# Fitting a nanobody to holo-[acyl-carrier-protein] synthase

The target was holo-[acyl-carrier-protein] synthase from Rhizobiaceae.

Target sequence: MIVGIGADLIEVERIADALAHRGDRFVARFCTDAEQLATPALAPASYYATVFAVKEAVLKALGTGISRWVSWHDINISVGPIKICIELEGGAKRRLSKLGGGEIHCCIGGSKAYVQAFVLIEQAPFSRIVQAR

Starting nanobody, numbered sequentially rather than by an antibody scheme: QVQLVESGGGLVRPGGSLRLSCAASGSISGLNLLGWYRQAPGKQRELVARISSDGSALYADSVKGRFTISRDNAKNAVYLQMNSLKPEDTAVYYCNAIRFRGKIADYWGQGTQVTVSS

The predicted pose of the binder on its target:
Amino acid sequence: MIVGIGADLIEVERIADALAHRGDRFVARFCTDAEQLATPALAPASYYATVFAVKEAVLKALGTGISRWVSWHDINISVGPIKICIELEGGAKRRLSKLGGGEIHCCIGGSKAYVQAFVLIEQAPFSRIVQAR
Amino acid sequence: QVQLVESGGGLVRPGGSLRLSCAASGSISGLNLLGWYRQAPGKQRELVARISSDGSALYADSVKGRFTISRDNAKNAVYLQMNSLKPEDTAVYYCNAIRFRGKIADYWGQGTQVTVSS
Repeated sequence: MIVGIGADLIEVERIADALAHRGDRFVARFCTDAEQLATPALAPASYYATVFAVKEAVLKALGTGISRWVSWHDINISVGPIKICIELEGGAKRRLSKLGGGEIHCCIGGSKAYVQAFVLIEQAPFSRIVQAR
Repeated sequence: QVQLVESGGGLVRPGGSLRLSCAASGSISGLNLLGWYRQAPGKQRELVARISSDGSALYADSVKGRFTISRDNAKNAVYLQMNSLKPEDTAVYYCNAIRFRGKIADYWGQGTQVTVSS
């Protein structure tokens, strides 16, 4: 069962402009320290666009947006060569639990100019909980 | 606009230590991320260590516990202390910097050779 769906589309140039104008202040608004340190040497604007779009999609899938209980920094994104890994902490993790959520699936699409993120939250399987046979 | 110059490379026996230095033209306080990459013959360039403007550091799994990155804004320099060196650490090591403010840019040094062999 699907308990949450979210999607986001972001222009890479919007992120590039924000980085150029605001620098560290912009990045600190939505990135964890680990995400900042993982910034690739090549195409950093595309990387931050991916992180931004995935986090927006996650927040939409959780159904809360940013609130006093759920922040950008509760979501940790790891951009790998094959897939995007998403780890939730704090308020985002508590919200996932309240939804009965288990696995979080992410798919990225787009071009040099745009990043599209799709996030799907699957209900935790009953078979794991009860070890049913 | 920013020039990075590495030094401190050389030949060392397994288990030995080296300290790499990267001198920047101008202030590194305006550079958001500083780091070291390495490239062995026939392999892709890989991240070794990175340090943010607040001193937070990230390390590749293969070097954790053995390498330490640091920055000195007063001297406009970045350092990589490499301990317990292994033959697998043999590579050209490159200093890298990323600037966000103004036009986003990345800068690379020319590289310094590190060779670990008996």

All structures and binding outcomes here were predicted, and none was measured.

## CDR3 and the flanks of CDR2

The I51F/A57T/D106T variant, set against the starting nanobody, was a stronger predicted binder. In CDR3, Asp106 had only grazed target Ala41, whereas Thr106 rested against it and hydrogen-bonded to its backbone, roles suited to threonine's methyl and hydroxyl groups. In CDR2, Phe51 made no lasting contact, and Thr57, like the alanine before it, merely brushed target Leu37. Thr106 offered the clearest explanation, but no mutation was tested alone. All three were carried forward as the current lead.

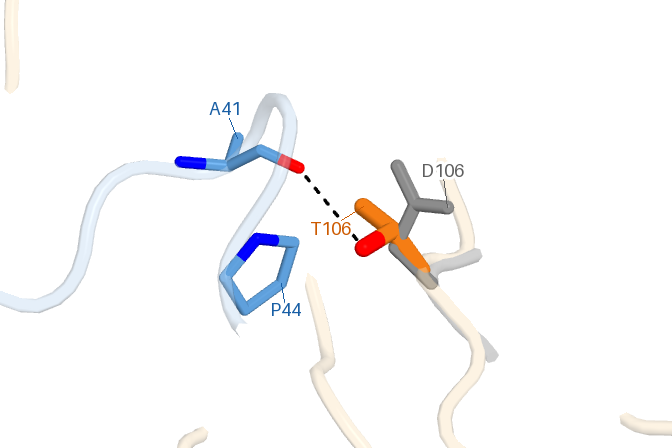
D106T beside target Ala41 and Pro44, with the old side chain gray, the new one orange and target residues blue. Here and below, any dashes link polar atoms that lie close in one sampled model; the discussion ignores those that don't recur across predictions.

Modeling suggested that G102T greatly loosened binding relative to the current lead. Gly102 in CDR3 had formed a backbone-to-backbone hydrogen bond with target Ala20, and the threonine design could not be placed reliably on the target. A branched side chain may have disfavored the loop shape that glycine allowed.

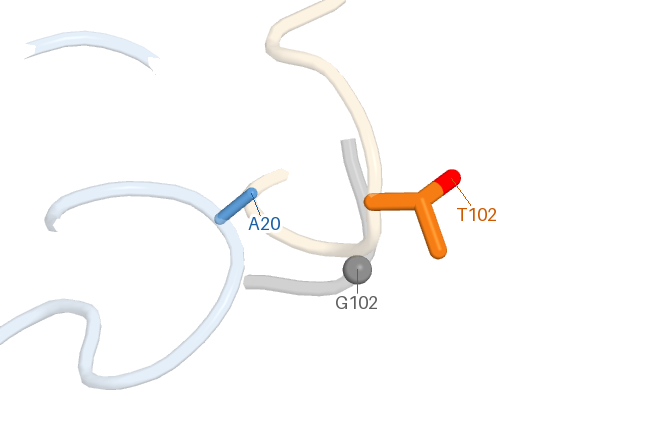
G102T near target Ala20, with the variant laid onto the earlier design's pose.

The T57S/F100V/G102D design was predicted to bind far worse than the current lead, and had no dependable binding position. Thr57 had contributed little contact, but Phe100 had nestled among target Leu19, Gly23, Val27 and Tyr48. Valine may have been too small for that largely nonpolar patch, although the simultaneous loss of Gly102 left the cause unresolved.

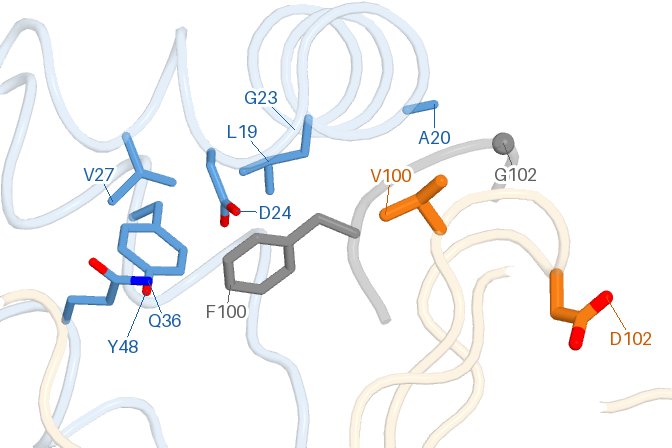
F100V and G102D overlaid on the earlier pose, near target Leu19, Ala20, Gly23, Val27 and Tyr48.

## CDR1 and the surface around target Asp24

The G30S variant was a stronger computed binder than the current lead and replaced it. Neither glycine nor serine at this CDR1 position kept in contact with the target, so the contacts did not explain the gain.

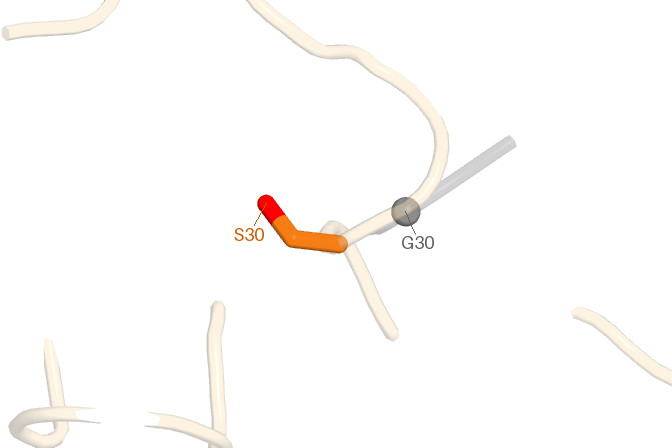
G30S, with no target residue close enough to be drawn.

Modeling indicated that F100Y sharply weakened binding compared with the current lead. Tyrosine added only a hydroxyl to the ring that had lain against target Leu19, Gly23, Val27 and Tyr48, yet no reliable complex emerged. Burying a hydroxyl is costly unless it finds a partner, which may have been difficult in this particular sequence.

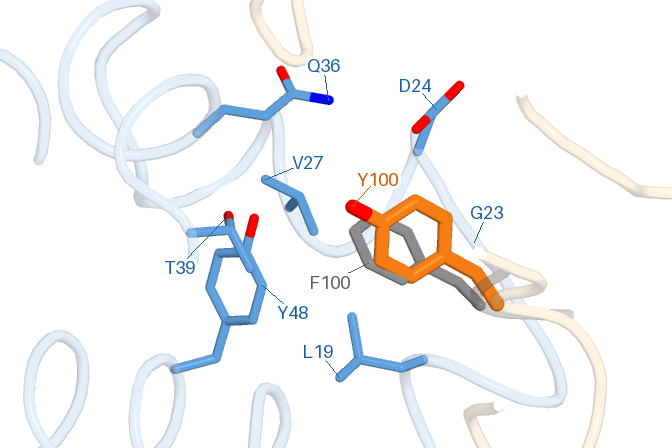
F100Y overlaid on the earlier pose, among target Leu19, Gly23, Asp24, Val27, Gln36 and Tyr48.

The S53N design was expected to bind much worse than the current lead. Ser53 in CDR2 had hydrogen-bonded to target Asp24, while the variant's placement was uncertain. Asparagine can also donate hydrogen bonds, but its extra bulk may not have suited a site where a short hydroxyl already reached the carboxylate.

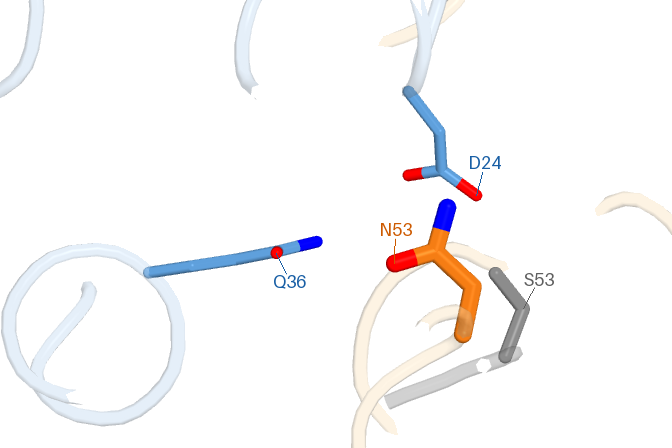
S53N overlaid on the earlier pose, beside target Asp24 and Gln36.

The N32S variant was a far stronger predicted binder than the current lead and took its place. Ser32 in CDR1 kept the hydrogen bond that asparagine had made to target Asp24, while binder Ile104 lost its packing against target Ala45. The smaller donor may have fitted more easily, but the contacts did not account for so large a gain.

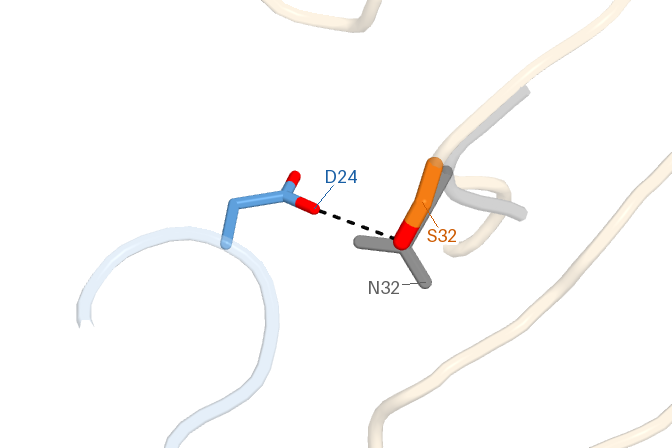
N32S next to target Asp24.

Modeling suggested that S32N/S53N/F100Y greatly loosened binding versus the current lead, with no trustworthy arrangement of the two proteins. The design replaced both serines that had bonded to target Asp24 and altered the ring beside target Tyr48. Each substitution had been the poorer choice in an earlier single comparison, so none could be singled out.

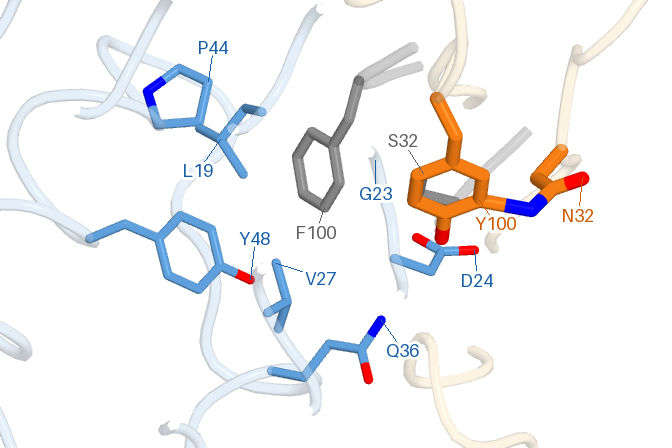
F100Y and S32N overlaid on the earlier pose, near target Leu19, Asp24, Val27, Gln36 and Tyr48.

## The loops facing target Asp24, Asp33 and Gln36

The S52T design bound far worse than the current lead in the prediction. Ser52 in CDR2 had lightly touched target Gln36 and Leu37, whereas Thr52 brushed only Gln36. Elsewhere, binder Leu47 gained packing with target Leu37, binder Ser53 with target Asp24, and binder Arg50 bonded to the backbone of target Gln36. These additions did not explain the loss, and showed that extra contacts need not mean a better design.

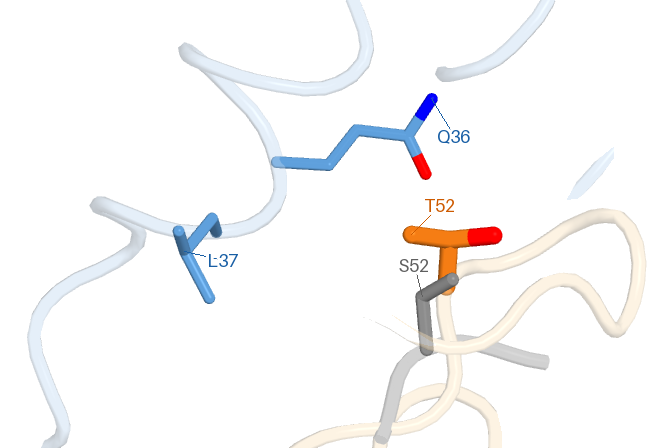
S52T beside target Gln36 and Leu37.

The S32N/D54S/F100Y variant was a stronger modeled binder than the current lead, and all three mutations were carried forward. Asn32 kept the bond to target Asp24. In CDR2, Asp54 had put a negative charge near target Asp33, which neutral Ser54 only grazed. Tyr100 retained the phenylalanine's contacts, added packing against target Asp24, and hydrogen-bonded to target Gln36 and Tyr48. Binder Ile98 gained contact with target Thr39, while binder Ile104 shifted from target Ala16 and Leu19 to Pro44 and Ala45.

This design differed from the earlier F100Y single mutant only by D54S, which isolated the benefit of that mutation when Tyr100 was present. Relieving the charge repulsion plausibly let the nanobody settle where the tyrosine hydroxyl had partners.

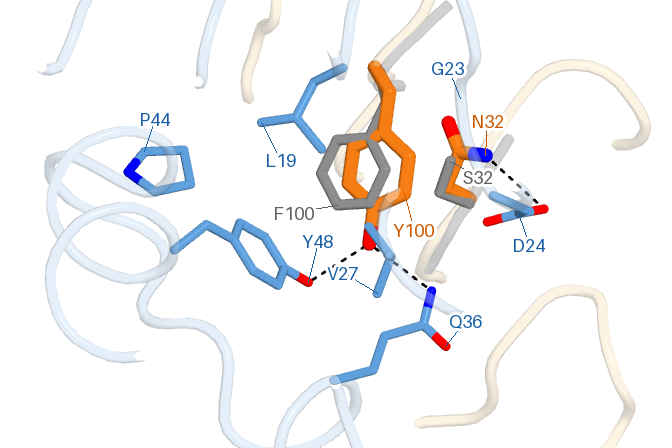
F100Y and S32N among target Leu19, Gly23, Asp24, Val27, Gln36 and Tyr48.

The modeled complex suggested that N32F made binding much looser than in the current lead. Phe32 lay against target Asp24 but could not replace asparagine's hydrogen bond, and binder Ser53 switched its bond from that aspartate to target Gln36. Binder Leu33 and Ile98 also lost packing. New contacts from binder Ser52 and Ser54 apparently could not compensate for depriving a carboxylate of its donors.

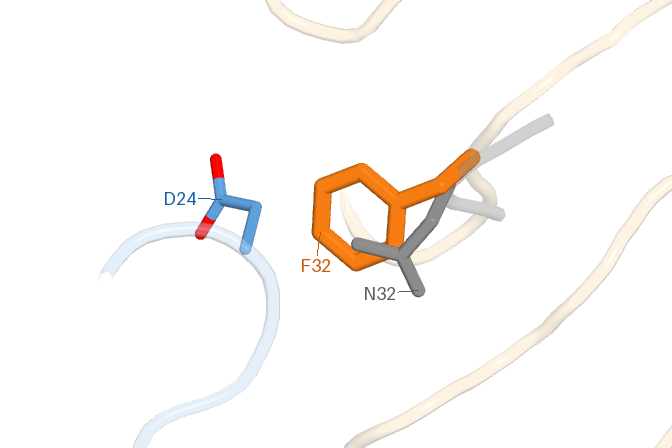
N32F next to target Asp24.

The S53Y/T57A/G102Y design was predicted to bind far worse than the current lead. Tyr53 traded the hydrogen bond to target Asp24 for packing against Asp24, Ala28 and Gln36, plus a backbone hydrogen bond with Gln36. Ala57 lost a faint contact, while Tyr102 preserved the backbone bond to target Ala20. Among other shifts, binder Leu33 left target Gln36 and Leu37, and binder Ser56 lost its bond to target Asp33. Bulk at position 53 may have displaced its neighbors, but its effect was not isolated.

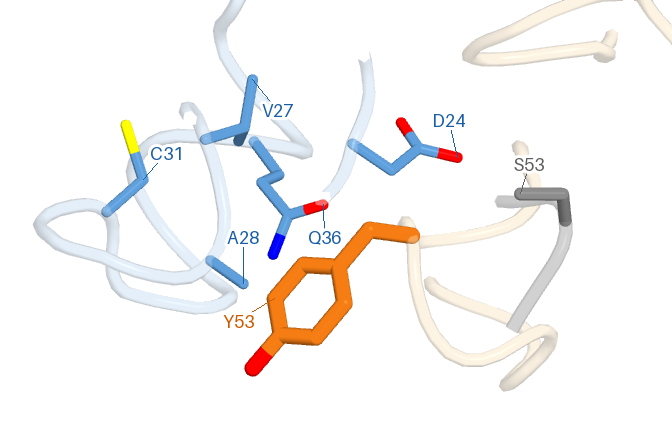
S53Y with the old binder laid onto the new pose, near target Asp24, Val27, Ala28, Cys31 and Gln36.

## The nonpolar contacts at target Pro44 and Leu37

The I104L variant, set against the current lead, was an equivalent predicted binder. Leu104 in CDR3 kept isoleucine's contacts with target Pro44 and Ala45 and also reached Leu19. Either aliphatic shape seemed to suit this nonpolar surface, and Ile104 stayed.

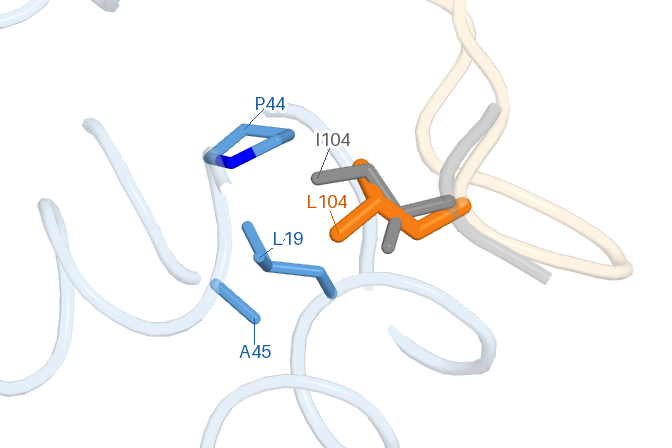
I104L beside target Leu19, Pro44 and Ala45.

The modeled complex suggested that L58F left binding about where it was in the current lead. Phe58 in CDR2 sat against target Leu37 just as leucine had. The ring found no additional partner and was not adopted.

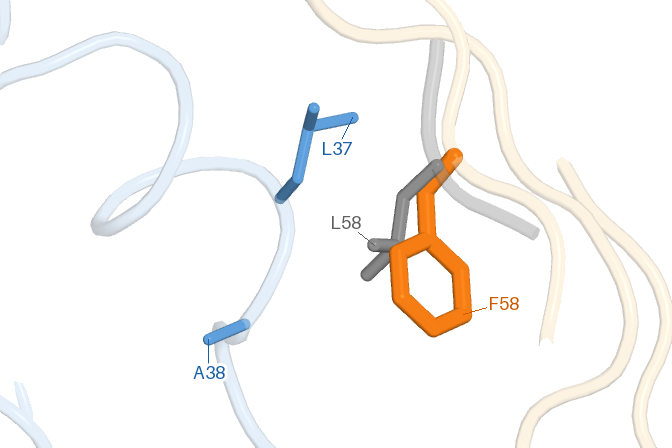
L58F beside target Leu37 and Ala38.

The L58W design was expected to bind about as well as the current lead. Trp58 likewise covered target Leu37, although binder Leu33 lost its contact with that residue. The site appeared to tolerate a larger hydrophobic group without rewarding it, so Leu58 remained.

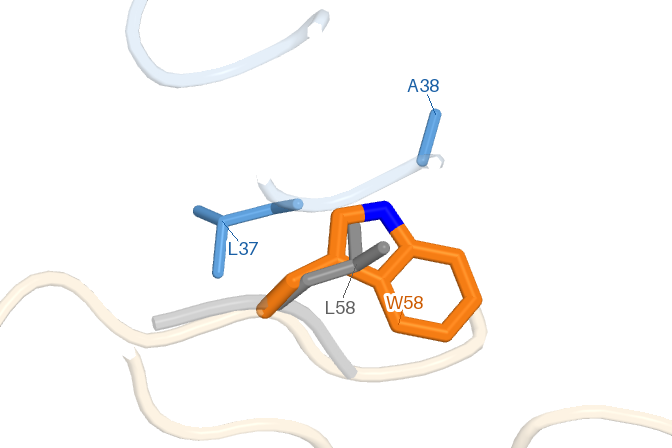
L58W beside target Leu37 and Ala38.

## The interface as a whole

The best design was the one produced by S32N/D54S/F100Y. It differed from the start by G30S/I51F/D54S/A57T/F100Y/D106T and was predicted to bind far better, with a confidently modeled interface.

Final sequence: QVQLVESGGGLVRPGGSLRLSCAASGSISSLNLLGWYRQAPGKQRELVARFSSSGSTLYADSVKGRFTISRDNAKNAVYLQMNSLKPEDTAVYYCNAIRYRGKIATYWGQGTQVTVSS

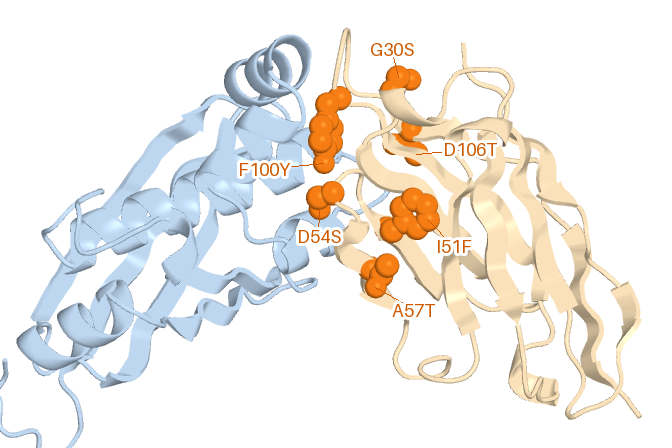
The whole final complex, with the target pale blue, the binder pale orange and side chains that differ from the start as orange spheres.

The predictions favored compact hydrogen-bond donors facing target Asp24: serine at binder position 53, and serine or asparagine at 32. Ser32 was much better in the only direct comparison, but was never tried with Ser54. Binder position 100 favored an aromatic ring against target Leu19, Gly23, Val27 and Tyr48, with tyrosine succeeding only when neutral Ser54 faced target Asp33.

Around these sat binder Gly102, bonded to the backbone of target Ala20, and binder Thr106 and Trp108 against target Ala41. Binder Leu33 and Arg50 held the target stretch from Gln36 to Thr39, though neither was varied. Hydrophobic side chains served at binder positions 58 and 104, with some freedom of shape.

The predictions argued against a negative charge near target Asp33, aromatic rings in place of the donors to target Asp24, and even the modest enlargement of binder Ser52, Ser53 or Gly102.